Side-chain swaps in a minibinder against a DinB-like domain-containing protein

The starting design was a helical minibinder of 82 residues, modelled with its first and third helices lying against a DinB-like domain-containing protein from unclassified Acidobacteriota.

Target sequence: MADPTDELNVLREHLERYRGVTLQTLAMVPEEKLAWYPAIAQFSFGQQFFHIAQVEEFYSHGLFDADWDPARLAEPAGRLGREQLQQKLEAARRFTLDRLARLEAARLDAAVTVPNVPVSWPLRSWLWYLVEHEIHHKAQLAVYLRQIGLTPPFFAFVLPPGVRPDLR

Starting binder sequence: SEDDTPEEQEEARRKLKKMFELIEYMVEEVNRFVPEDKQKEALKKYKEARRILAGGGLTTKEKVERLQDILSTLAMWWVFQP

Structure prediction before any mutation:
């Protein structure tokens, strides 16, 4: 049987590592390119980062505090600059990690239904969905970087726990 | 609850106005970023929200509840942007 405390530790490590990659990706985008988008009907760089943070904020308040407020998803991205985007990403993750650190492991098995989504999953499944959602958009951002002539960093995925990258 | 004070009624009216503004914004975002078949659905949601606001048989609280469901639906389409 898996130890739920070990699962929480692994989840935290993934959350921290992927946010680290997201923030490094943000740091690579030139400020003047935050408004750039690859095609009509696609997010700009800035909208991508804002969306990642906005969705995390919505789910974390809902999953941990039962505060399902759809207004959190309707905040306009506006013309946020790099510093504001970084602050929003960091604030959303800080909330998530603070709640995760206080979560009783037995809660991972509690059935949770997200408003207007017709499935009931255990809390662990929704928490791993947050990891998956960030990976999804991080992968799109890597493609965006190539489209503006930049090479994405080779840290596009998380190494197993205890493995240190051979960086120079 | 059903036994609202005057202060609670005013808060509900403020929330109603805010929710409709958010619905307008989300409909615009869906029209920009979501596939064409969802654009028709977003227009239907917008028209429904307008009818709810105009409805004479609903309390302000009932209107807020109905609009919150509409906003949640639009927001979930936003969440699942490819």

Nothing was measured here; the structures and outcomes alike were computed.

On the binder's first helix, Leu22, Tyr25 and Met26 gathered around the target's Ala74, while Phe33 rested on the target loop from Ala41 to Phe43. On the third helix, Gln68 and Leu71 met the target's Pro70, and Asp69 and Thr73 hydrogen-bonded to its Asn116. Further along, the binder's Met76, Trp78 and Val79 covered a largely nonpolar target surface that included Phe43, His51, Val55, Leu73 and Val117. Each candidate was made from the baseline, meaning the best design up to that point, and compared with it.

1. The binder with L22T/T73S was predicted to bind less avidly than the baseline. Leu22 had packed against the target's Ala71 and Ala74, and Thr73 had hydrogen-bonded to its Asn116. Both swaps shortened a contacting side chain, but the candidate could not be placed reliably, and neither swap could be blamed alone. The starting design stayed.

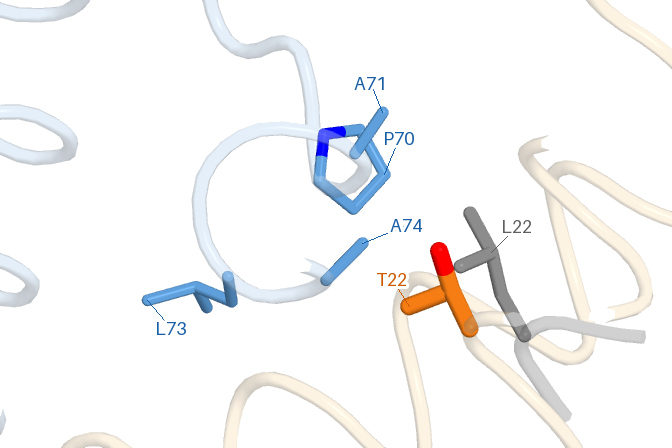
The L22T swap near target Pro70, Ala71, Leu73 and Ala74, with the old side chain in gray, the new one in orange and the target's residues in blue. Only one of the repeated predictions is pictured each time, with dashes for its possible hydrogen bonds; a bond that most other predictions lack is treated as absent in the text.

2. After M76Y/W78Y, the modelled interface was plausibly far less stable, and the pair was dropped. On the third helix, Met76 had touched the target's Val117, and Trp78 its Phe43 and His51. Rigid, hydroxyl-tipped rings may have fitted this surface poorly, though there was no trustworthy pose to show what either tyrosine did.

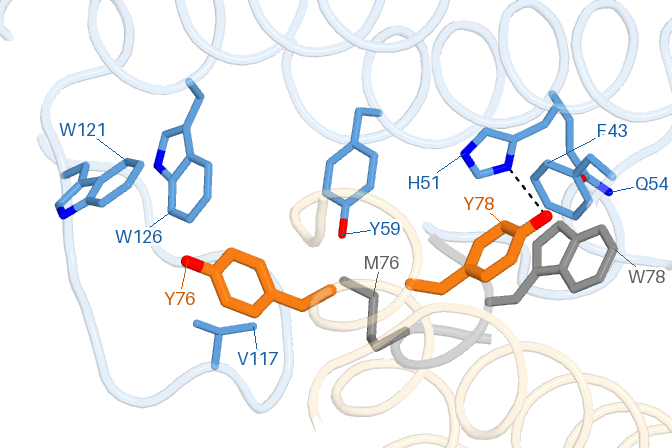
M76Y/W78Y among target residues including Phe43, His51, Tyr59 and Val117.

3. The M26L/W78T variant was expected to bind about as tightly as the baseline, and was not kept. Leu26 took over methionine's contact with the target's Ala74. Thr78 only grazed the target's His51 and Leu73, while the binder's Arg32 gained a hydrogen bond to the backbone of target Ile40. The tie suggested that a large ring at position 78 was dispensable, although the other changes may have compensated.

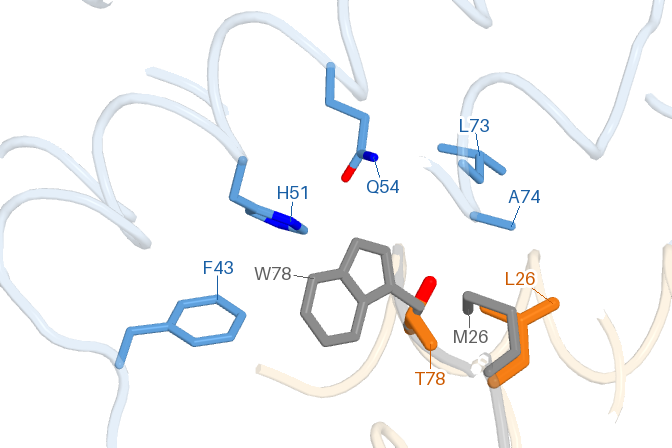
M26L/W78T with target Phe43, His51, Gln54, Leu73 and Ala74.

4. Introduced into the baseline, F33I produced no net change in predicted binding. Isoleucine still reached the target's Ala41 and Phe43, though not Gln42, so a branched hydrophobic group seemed able to stand in for the ring. Elsewhere, binder Arg32 and Leu22 picked up target Ile40 and Pro76 respectively, while binder Phe80 left target Tyr129. Phe33 was retained.

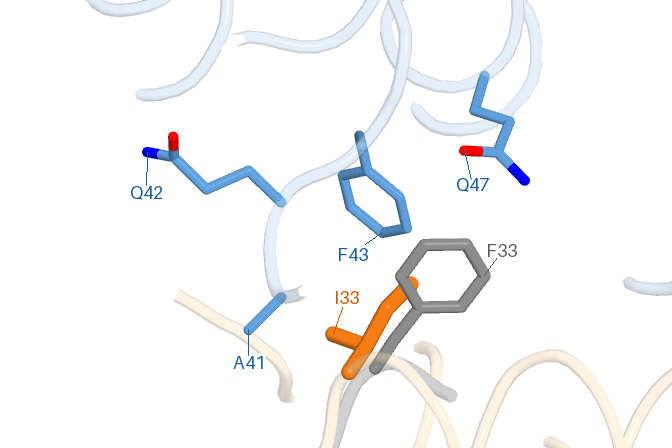
F33I beside target Ala41, Gln42, Phe43 and Gln47.

5. Against the baseline, L71Y likely lost on computed binding and was set aside. Leu71, on the third helix, had rested against the target's Pro70. Tyrosine may have been too bulky or too polar for that spot, but the model gave no dependable placement to confirm it.

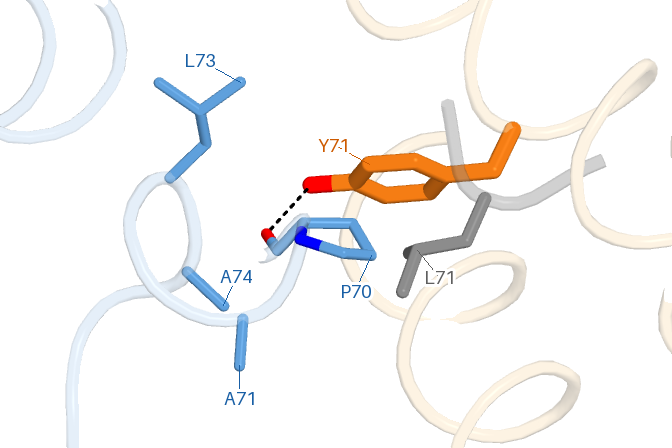
L71Y with target Pro70, Ala71, Leu73 and Ala74.

6. The binder with L22F was predicted to bind far less avidly than the baseline. Leucine had sat against the target's Ala71 and Ala74, whereas the phenylalanine candidate found no convincing pose. Alanines let a neighbouring helix come close, so a broad ring may have been hard to accommodate. Leu22 stayed.

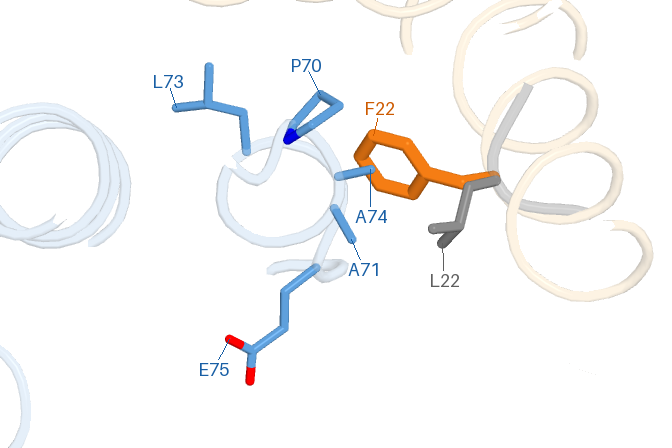
L22F, laid onto the earlier design's pose, beside target Pro70, Ala71, Leu73, Ala74 and Glu75.

7. With M19Y, the modelled interface was plausibly more stable. Met19, on the first helix, had made no steady contact, but tyrosine reached the target's Asp69 and formed a hydrogen bond. A phenolic hydroxyl is a good donor for a carboxylate, which may explain the gain. The binder's Leu71 also picked up target Ala74, and its Ser72 bonded to target Asn116. This candidate became the baseline.

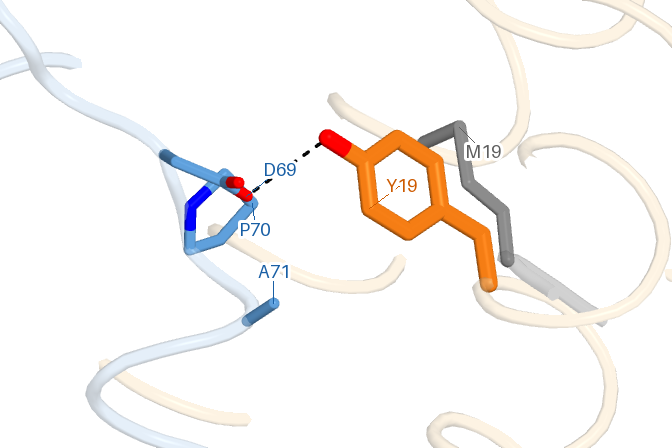
M19Y with target Asp69, Pro70 and Ala71.

8. The P82Q variant was expected to bind much more tightly than the baseline. Proline, the binder's last residue, had only brushed the target's His136 and His137. Glutamine lay against target Phe43 and His51, and its backbone hydrogen-bonded to target His136 and Gln140. Binder Val79 also reached His51. Removing proline's ring probably freed the chain end to meet these polar partners. P82Q was carried forward alongside M19Y.

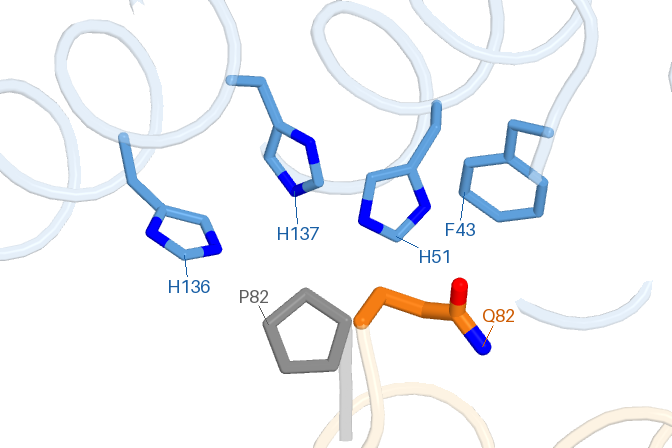
P82Q with target Phe43, His51, His136 and His137.

9. Introducing Y25M produced a loss in predicted binding, so Tyr25 stayed. Both side chains reached from the first helix to the target's Pro76, but a flat aromatic face often suits a proline ring better than a flexible chain does. That may have mattered here, as may the lost contact between binder Val79 and target His51.

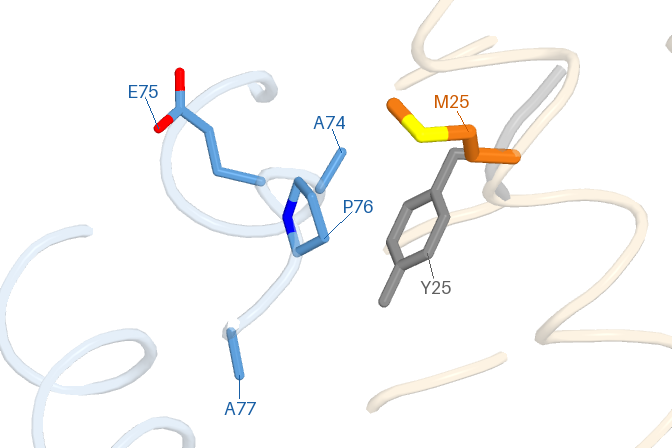
Y25M beside target Ala74, Glu75, Pro76 and Ala77.

10. Q68Y likely lost to the baseline on computed binding and was not kept. Tyrosine preserved the contact with target Pro70 and added a hydrogen bond to the backbone of the target's Trp68. However, binder Leu71 came off target Ala74, and binder Trp78 replaced Val79 against target His51. The new bond may have come at the expense of the third helix's fit.

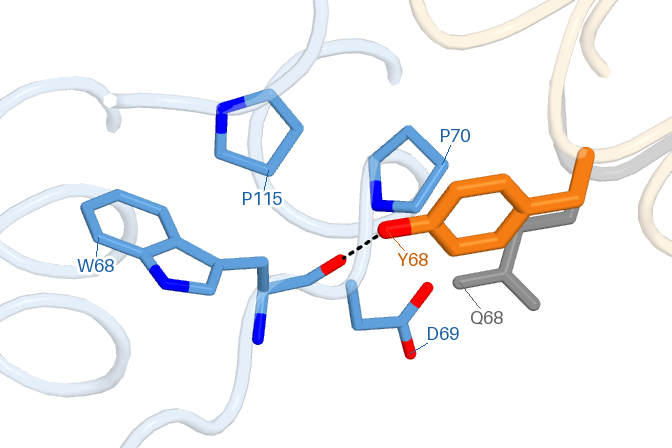
Q68Y with target Trp68, Asp69, Pro70 and Pro115.

11. The binder with L22F, now alongside Tyr19 and Gln82, was predicted to bind less avidly than the baseline. This time the ring could be placed: it kept leucine's contacts with target Ala71, Ala74 and Glu75 and added Pro76. Binder Tyr19 gained target Ala71, while binder Val79 lost target His51. Extra bulk here may have disturbed the fit further away, and leucine was again retained.

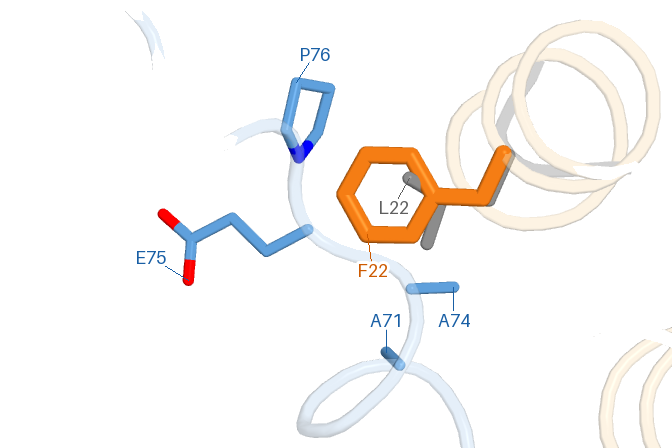
L22F with target Ala71, Ala74, Glu75 and Pro76.

12. The modelled interface after F33Y/S72W was plausibly less stable, and both swaps were discarded. Tyr33 touched the same target loop as phenylalanine. Trp72 spread across target Phe58, Trp68, Pro70, Pro115 and Asn116, but gave up serine's hydrogen bond to Asn116. Binder Leu71, Met76 and Val79 lost target Ala74, Phe58 and His51 respectively, although Trp78 gained His51. The new tryptophan may have shifted the helix, but its effect was not isolated.

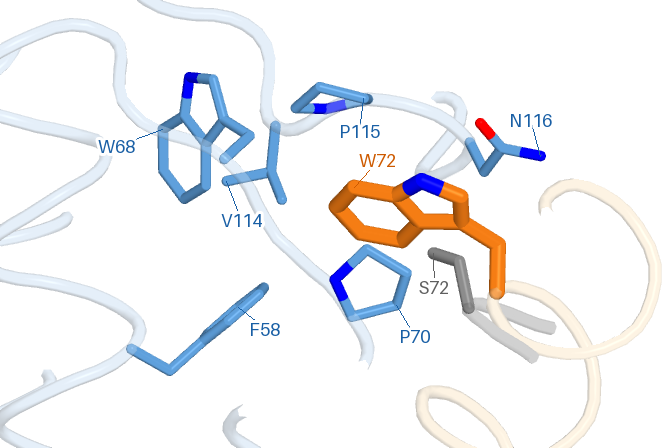
S72W among target Phe58, Trp68, Pro70, Val114, Pro115 and Asn116.

13. Compared with the baseline, the Q68K/W78V variant was expected to bind more tightly. Lys68 still lay on the target's Pro70, and Val78 on its Phe43. Binder Val79 gained target Val55, while Gln82 lost target His51. The smaller valine may have let the helix settle, or lysine's charge may have suited the target's nearby Asp69, though no salt bridge was seen. Neither swap was tried alone, and both entered the baseline.

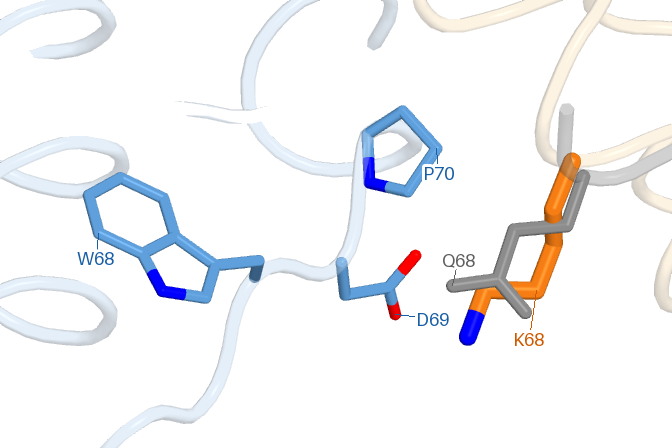
Q68K with target Trp68, Asp69 and Pro70.

14. Introduced into that baseline, K18L/L71F produced a large loss in predicted binding and was dropped. Lys18, on the first helix, had scarcely reached target Ala71, while Leu71 had nestled against target Pro70 and Ala74. No reliable pose emerged. Together with L71Y, this hinted that rings fitted poorly at binder position 71, although K18L could have contributed.

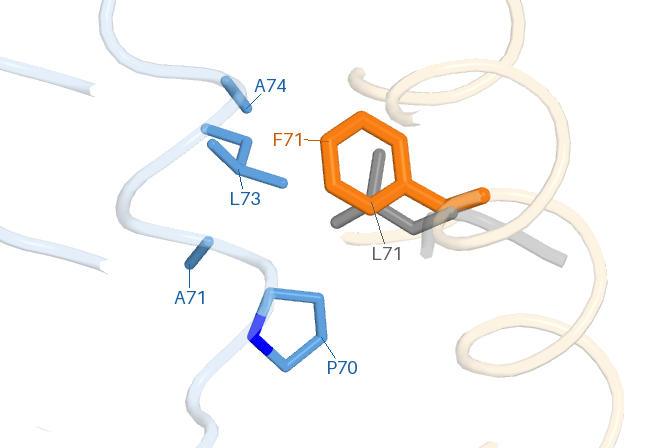
L71F with target Pro70, Ala71, Leu73 and Ala74.

15. Against the baseline, K68L likely lost by a wide margin on computed binding. Leucine touched the target's Pro70 just as lysine had, so the contacts did not explain the result. One possibility was that this position, near the target's Asp69, favored a polar or positive tip. Lys68 stayed.

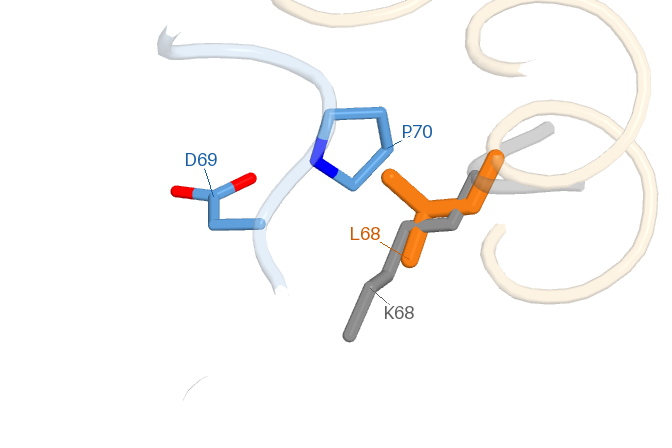
K68L beside target Asp69 and Pro70.

16. The binder with L22Q was predicted to bind about as avidly as the baseline. Glutamine kept the packing against target Ala71 and Ala74 and hydrogen-bonded to their backbones, while binder Met76 lost target Phe58 and Leu73. Those losses, or the cost of taking an amide out of water, may have offset the new bonds. The baseline was unchanged.

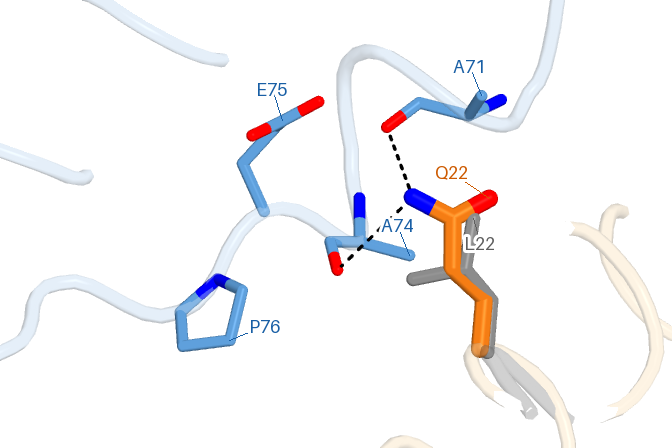
L22Q with target Ala71, Ala74, Glu75 and Pro76.

The best design overall was candidate 13, which carried M19Y/Q68K/W78V/P82Q. It ranked far above the start in predicted binding, and its interface was modelled with confidence.

Final binder sequence: SEDDTPEEQEEARRKLKKYFELIEYMVEEVNRFVPEDKQKEALKKYKEARRILAGGGLTTKEKVERLKDILSTLAMWVVFQQ

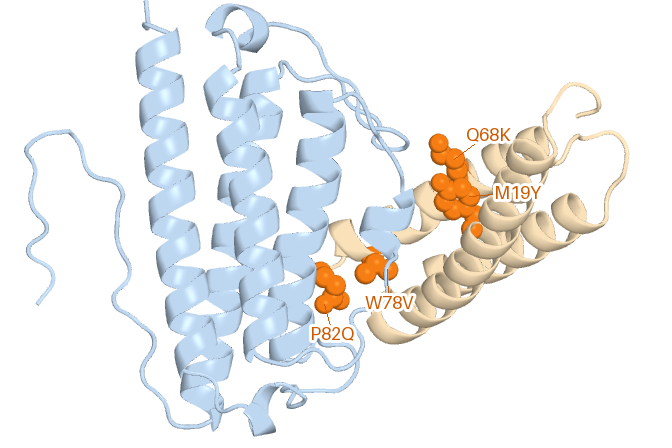
The whole final complex, with the target in pale blue, the binder in pale orange and the side chains that differ from the start as orange spheres.

On the binder's first helix, the predictions favored a tyrosine at 19 to bond with target Asp69, a medium-sized leucine or glutamine at 22 against target Ala71 and Ala74, and tyrosine over methionine at 25 against target Pro76. Either phenylalanine or isoleucine served at 33, beside target Phe43.

On the third helix, they favored lysine at 68 and leucine at 71 around target Pro70, with a small serine at 72 bonding to target Asn116. Nonpolar side chains at binder positions 75, 76, 78, 79 and 80 covered target Phe43, Val55, Leu73 and Val117, and valine was enough at 78. The largest gain from a single swap came from glutamine at 82, whose backbone met target His136 and Gln140.

The predictions argued against proline at the binder's end, leucine at 68, and aromatic rings at 22, 68 and 71, and less certainly at 72 and 76. Several bulky swaps added local contacts yet ranked lower, so the fit of the whole interface appeared to matter more than the reach of any one side chain.